The target is a DUF4258 domain-containing protein from Cyanophyceae. Its binding site combines an extended loop near the N-terminus with neighbouring helices and a little of one strand.

Target sequence: MSKVDFIISNHAAIEINRRNIRIEDIQQVLNSPQQIISARPGRKIYQSIVDMGGKQYLLRLIVDEENPPVLVTVYRTSKVQKYWR

Starting nanobody (VHH): EVQLVESGGGLVKPGGSLRLSCAASGFISFGAGAAWFRQAPGKEREFVSAIYLGGSTDYADSVKGRFTISRDNAKNSLYLQMNSLRAEDTAVYYCAATQRLNSPSRYDYWGQGTLVTVSS

Backbone model:
């Protein structure tokens, strides 16, 4: 299976490692996002609802549409309805 | 202009220890993934150890329990602690780095290597 290859920025790598976000969840959201939202020209937010330890979170990935695309940062939030479209 | 530079190689007796370091410059970080490879004279380059995004590690069977990979993201440095060295560990050691999410074992950046010689 051919996947789009994302470049992970230094900041995103630090956040993923520091916050113990599962790599499988990152990959699932980047490869099969439930929603893609335009933040601004050239920047998208890939987001999906994920189960983490029995609780639902919205995992939001900030992506710059370079070639190849760059994962700028990641965060999760329990405030799903605030950001869900 | 991206550069990985290994250091810490040298001559050591069997049973000894060495600590290899790799410094990255430019936009490269080891936080997305990094590895050590080695190449003995007349042999193909072989995998030694990797550290992945998220912090998990992997080791070749021949070095498990003797070598430890680590990184310091603040110093943008990668390390290999080598203990209980054997003659068969003699090789040029290379550090490598990736910034790829979906191909974490595809290393686009390589150092020039540092020689480790294990001899009586």
């Amino acid at each position: 299976m051919s996947k789009v290859d994302f470049i992970i920025s230094n900041h995103a790598a630090i956040e993923i490692n520091r916050r113990n976000i599962r790599i499988e969840d990152i990959q699932q959201v980047l490869n099969s996002p439930q929603q893609i939202i335009s933040a601004r020209p050239g920047r998208k937010i890939y987001q999906s609802i994920v189960d983490m330890g029995g609780k639902q979170y919205l995992l939001r990935l900030i992506v710059d549409e370079e070639n190849p695309p760059v994962l700028v940062t990641v965060y999760r939030t329990s405030k799903v309805q605030k950001y869900w479209r | 202009e991206v550069q990985l530079v290994e250091s810490g190689g040298g001559l050591v007796k069997p049973g000894g220890s060495l600590r290899l370091s790799c410094a990255a410059s430019g936009f490269i970080s080891f936080g997305a993934g990094a590895a050590w490879f080695r190449q003995a004279p007349g042999k193909e380059r072989e995998f030694v150890s990797a550290i992945y995004l998220g912090g998990s590690t992997d080791y070749a069977d021949s070095v498990k329990g003797r070598f430890t990979i680590s990184r310091d993201n603040a110093k943008n440095s990668l390390y290999l602690q080598m203990n209980s060295l054997r003659a068969e560990d003699t090789a040029v050691y290379y550090c490598a780095a990736t910034q790829r999410l979906n191909s974490p074992s595809r290393y686009d950046y390589w150092g020039q290597g540092t020689l480790v010689t294990v001899s009586s």

All structures and binding outcomes here come from computation, not measurement. Numbering is sequential along each chain, without an antibody scheme. Each variant is built on the best design so far, called the parent.

## Variant 1

R100K and N102T alter CDR3, where Arg100 forms a salt bridge with target Asp5 and Asn102 hydrogen-bonds to target Val4 and Asp5. If you make these edits, predicted binding goes down. No reliable pose emerges to explain why, and the parent stays.

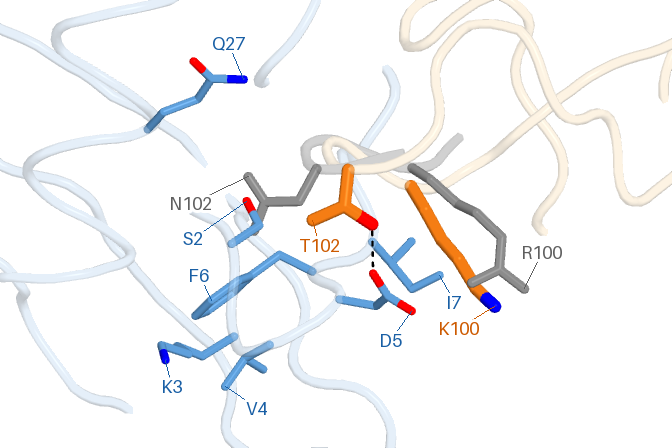
R100K and N102T near target Val4 and Asp5, with old side chains gray, new ones orange and target residues blue. The close-ups each come from a single predicted structure, whose polar contacts are dashed; a bond that most other predictions lack is treated as absent in the text.

## Variant 2

L53W enlarges a CDR2 leucine resting on target Ala13, Ile16 and Ile23, while R100I removes the charge facing target Asp5. With both included, the binder is expected to fall far below the parent. Its placement is uncertain, but crowding and a missing salt bridge are plausible causes.

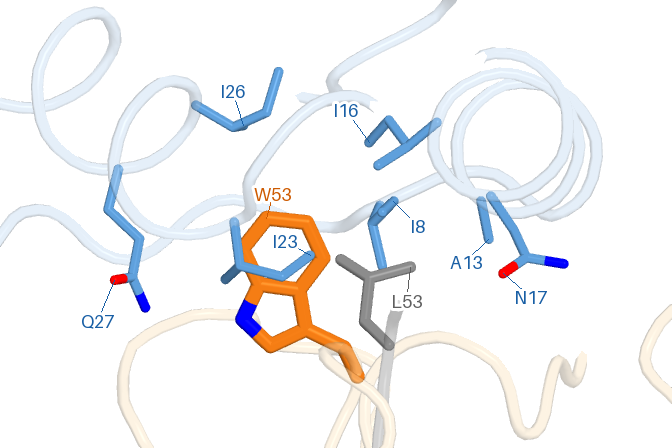
L53W beside target Ala13, Ile16 and Ile23.

## Variant 3

S29N changes a CDR1 serine hydrogen-bonded to target Asn10, and S105G changes one with no lasting contact. The predicted binding outlook is neutral, so neither is kept. Asn29 touches target Asn10 without the hydrogen bond, suggesting that this bond is dispensable.

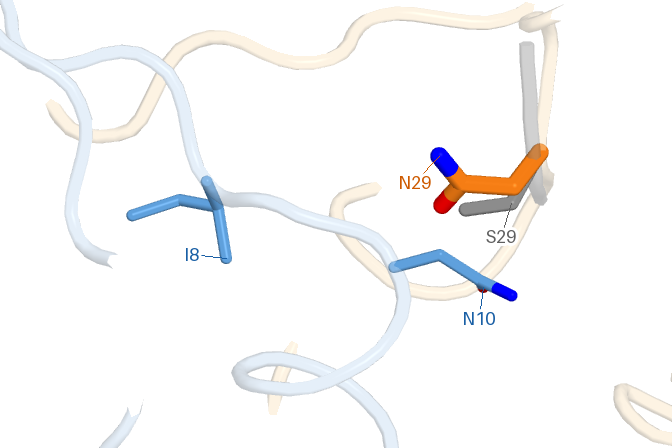
S29N beside target Ile8 and Asn10.

## Variant 4

G54I replaces a glycine whose backbone bonds to target Asn17, and N102M replaces the asparagine at target Val4 and Asp5. The modelled grip is about as tight as before, and the parent stays. Met102 lies against target Asp5 and Gln27, while Ile54 only grazes target Asn17. Gains and losses may cancel.

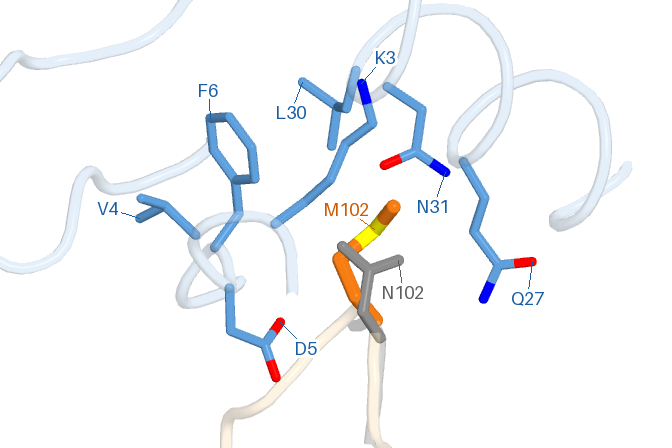
N102M near target Asp5 and Gln27.

## Variant 5

Q99Y replaces a glutamine that touches target Ile7 and pairs backbones with target Ile8. N102F replaces the asparagine bonded to target Val4 and Asp5. If you make both edits, predicted binding goes up, and this becomes the parent.

Tyr99 keeps the pairing and adds a hydrogen bond to target Asn10. Phe102 spreads across target Asp5, Phe6, Gln27, Leu30 and Asn31. The rings probably bury more surface, though neither can be credited alone.

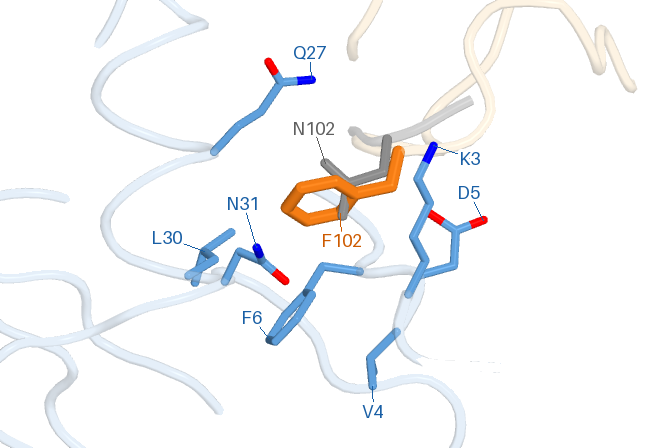
N102F among target Phe6, Gln27, Leu30 and Asn31.

## Variant 6

I28L alters a CDR1 contact with target Asn10 and Ile14, and L101H replaces a leucine nestled against target Phe6, Ile8 and Leu71. With these included, the binder is predicted to underperform the parent badly. No dependable pose results, but polar histidine probably suits that hydrophobic patch poorly.

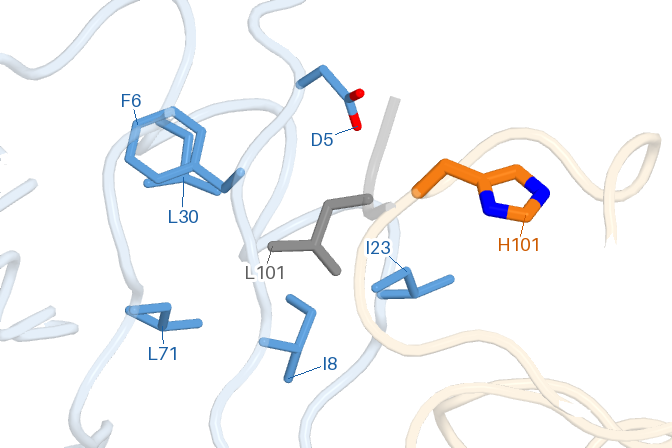
L101H among target Phe6, Ile8 and Leu71.

## Variant 7

I28L again alters the contact with target Asn10 and Ile14, now alongside R100G, which deletes the salt bridge to target Asp5. The computed binding outlook is strongly negative, with the pose unresolved. Lost charge and a floppier loop could be responsible, as could I28L, shared with variant 6.

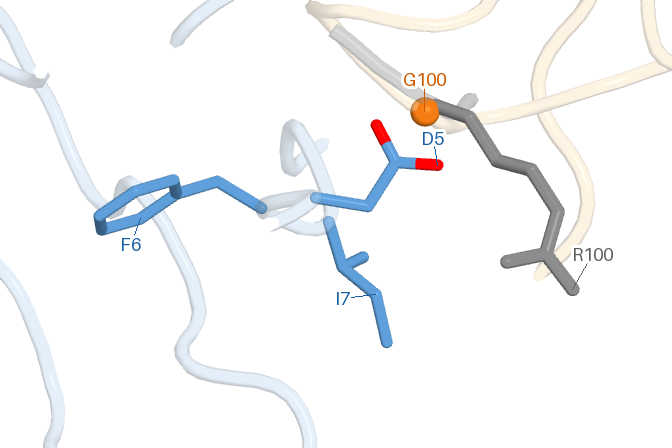
R100G beside target Asp5, Phe6 and Ile7.

## Variant 8

Y99E replaces the ring lying along target Ile7, Ile8 and Asn10, and S105G changes a serine without steady contacts. The predicted grip is looser than before. Glu99 keeps the backbone pairing but loses target Asn10 and the packing against target Ile8. Since S105G appeared in a neutral variant, Y99E is the likelier cause.

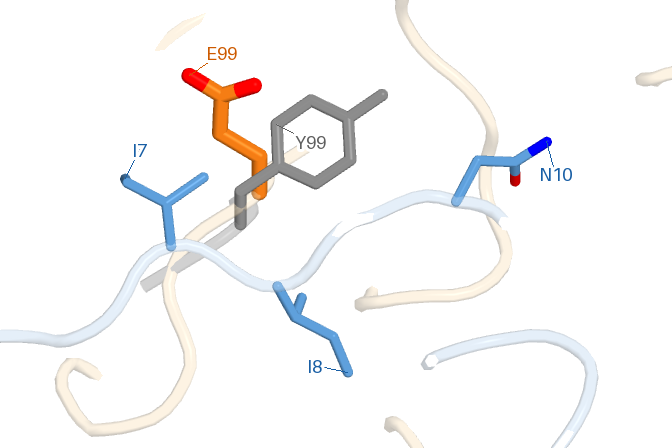
Y99E beside target Ile7, Ile8 and Asn10.

## Variant 9

S29D and G31T change CDR1 residues that only brush the target around its Ala13. If you make them, modelled binding goes down. Thr31 meets target Ala13 and Ile14, but binder Ile28 loses its packing against target Ile14, as does binder Tyr99 against target Ile8. Asp29 contributes little contact. The added bulk may shift the binder.

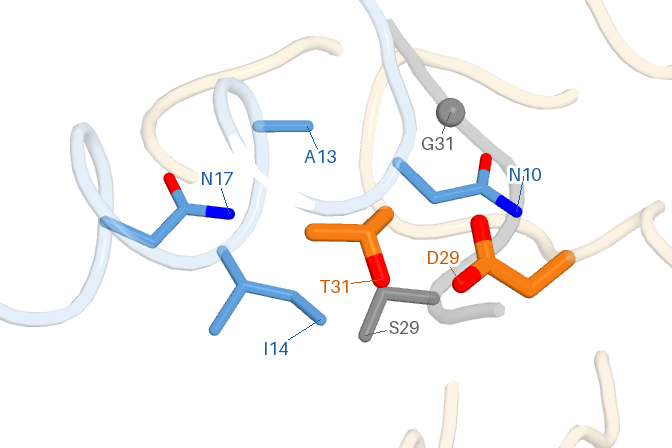
G31T and S29D near target Asn10, Ala13 and Ile14, with the old binder laid onto the new pose.

## Variant 10

S56L changes a CDR2 serine with no stable contact, and F102W enlarges the ring against target Phe6, Gln27 and Leu30. As long as both are included, the binder is expected to trail the parent by far. It cannot be placed reliably; tryptophan may be too large here.

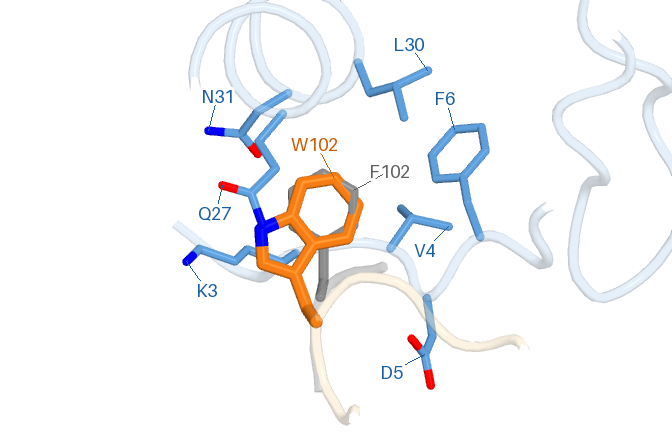
F102W near target Phe6, Gln27 and Leu30.

## Variant 11

G31E adds charge where glycine skims target Ile8 and Ala13, and L53F enlarges the leucine on target Ala13, Ile16 and Ile23. The predicted binding outlook is sharply negative. The geometry is uncertain, but either larger side chain could crowd the helical surface.

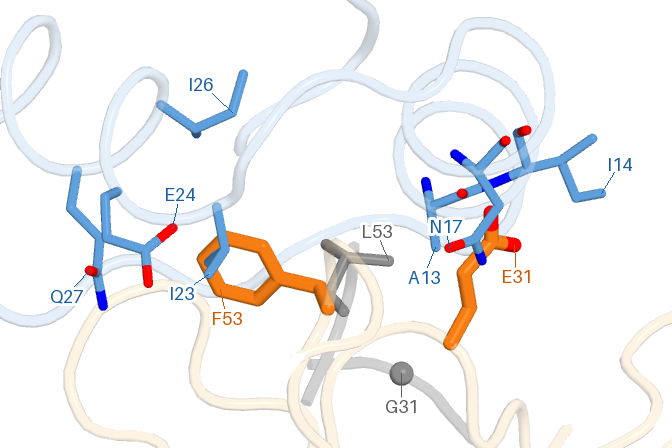
L53F and G31E near target Ala13, Asn17 and Ile23, with the variant laid onto the parent's pose.

## Variant 12

Y99K replaces the tyrosine along target Ile7, Ile8 and Asn10, and L101I reshapes the contact with target Phe6, Ile8 and Leu71. The computed grip is tighter than before, so both edits carry forward.

Lys99 retains target Ile7 and Ile8, probably through its long aliphatic stem. Ile101 keeps the hydrophobic patch and also reaches target Leu30, suggesting a snugger fit. Binder Ser29 and Gly31 regain hydrogen bonds too, so the gain may be shared.

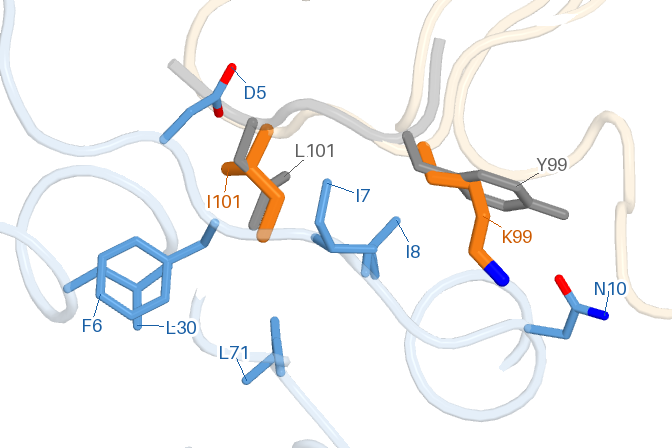
L101I and Y99K near target Phe6, Ile7, Ile8, Leu30 and Leu71.

## Variant 13

G31V replaces a glycine whose backbone bonds to target Asn17, and I101R replaces the isoleucine on the hydrophobic patch. If you make these edits, predicted binding drops steeply. No trustworthy pose remains. Burying arginine's charge is probably costly, and valine may add crowding.

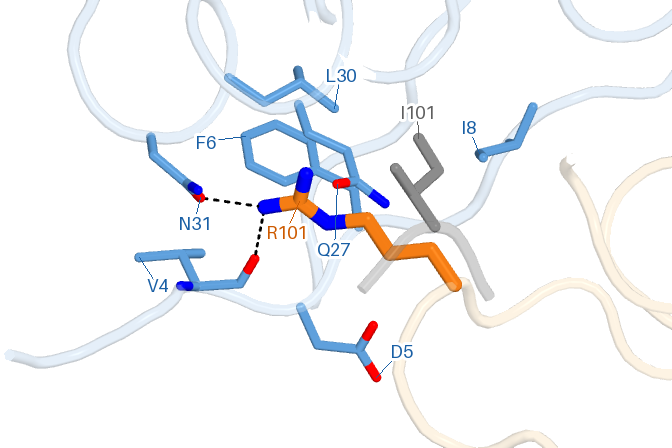
I101R near target Phe6, Ile8 and Leu30.

## Variant 14

G31A and G54Q replace glycines whose backbones both bond to target Asn17. With these included, the binder is predicted to outbind the parent, and it takes the parent's place.

Both new residues touch the target only lightly, while the backbone of binder Leu53 now bonds to target Asn17. The contacts do not explain the gain, although replacing glycines may steady the loops.

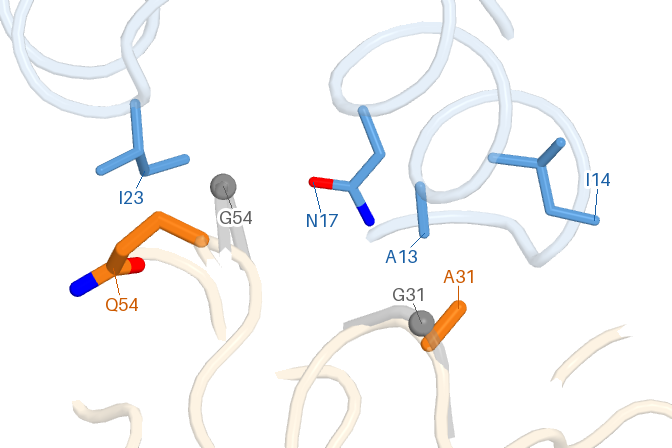
G54Q and G31A near target Ala13, Ile14, Asn17 and Ile23.

## Variant 15

A31V enlarges the alanine skimming target Ala13, Ile14 and Asn17, and L53E puts a charge where leucine meets target Ile16. The modelled binding outlook is strongly negative. Val31 rests on target Ala13, but Glu53 hardly reaches target Ile16 and Ile23. A carboxylate probably suits these nonpolar neighbours poorly, though valine may also contribute.

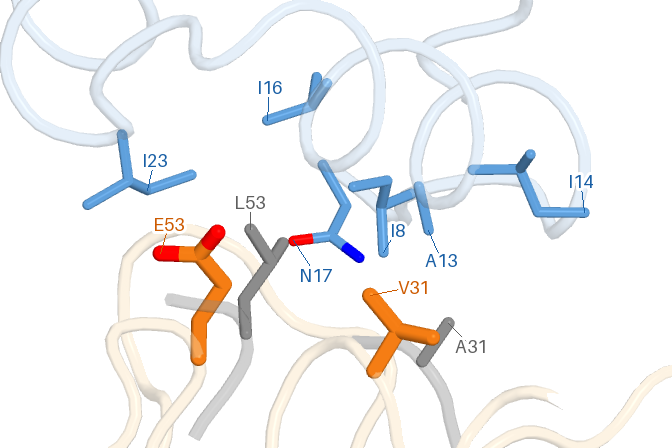
L53E and A31V near target Ala13, Ile16 and Ile23.

## Variant 16

L53V shortens the leucine on target Ile16, and F102I removes the ring spanning target Asp5, Phe6, Gln27, Leu30 and Asn31. The predicted grip is looser than before. Val53 meets target Ala13 and Ile23 instead, and Ile102 misses target Phe6 and Asn31. Shape and reach seem to matter alongside hydrophobicity.

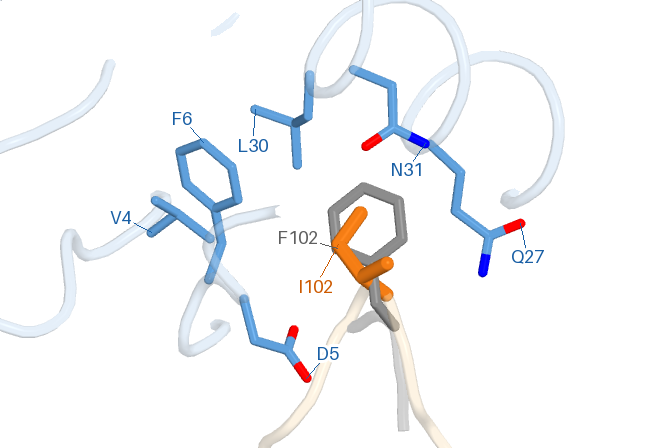
F102I near target Phe6, Gln27, Leu30 and Asn31.

## The resulting design

The best design is variant 14, carrying G31A, G54Q, Q99K, L101I and N102F. It is predicted to bind far better than the start, with moderate confidence in its interface.

Final sequence: EVQLVESGGGLVKPGGSLRLSCAASGFISFAAGAAWFRQAPGKEREFVSAIYLQGSTDYADSVKGRFTISRDNAKNSLYLQMNSLRAEDTAVYYCAATKRIFSPSRYDYWGQGTLVTVSS

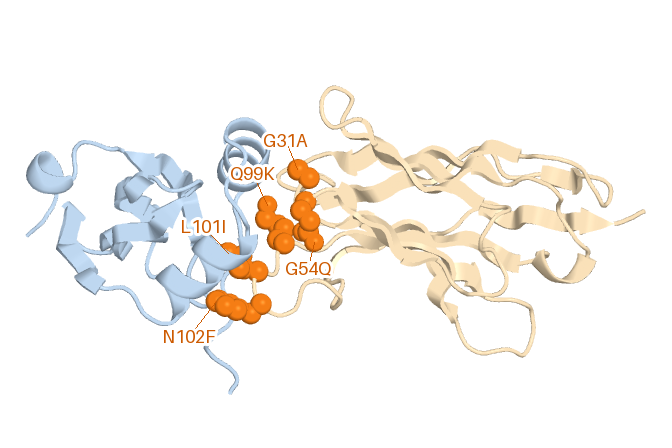
The final complex, with the target pale blue, the binder pale orange and side chains that differ from the start as orange spheres.

Because edits came in pairs, preferences at single positions are inferences. The predictions favor an interface carried by CDR3, whose backbone pairs with target Phe6 and Ile8. On the binder, they favor lysine or tyrosine over glutamate at 99, and arginine at 100 facing target Asp5. Position 101 suits isoleucine or leucine against the hydrophobic patch, and 102 suits phenylalanine, reaching from target Phe6 to Asn31.

Elsewhere on the binder, the predictions favor keeping Ile28, Leu53 against target Ile16, and a small residue at 31, best as alanine paired with Gln54. They disfavor polar or charged side chains at 101, tryptophan or β-branched residues at 102, aromatic, acidic or shorter replacements at 53, and anything larger than alanine at 31.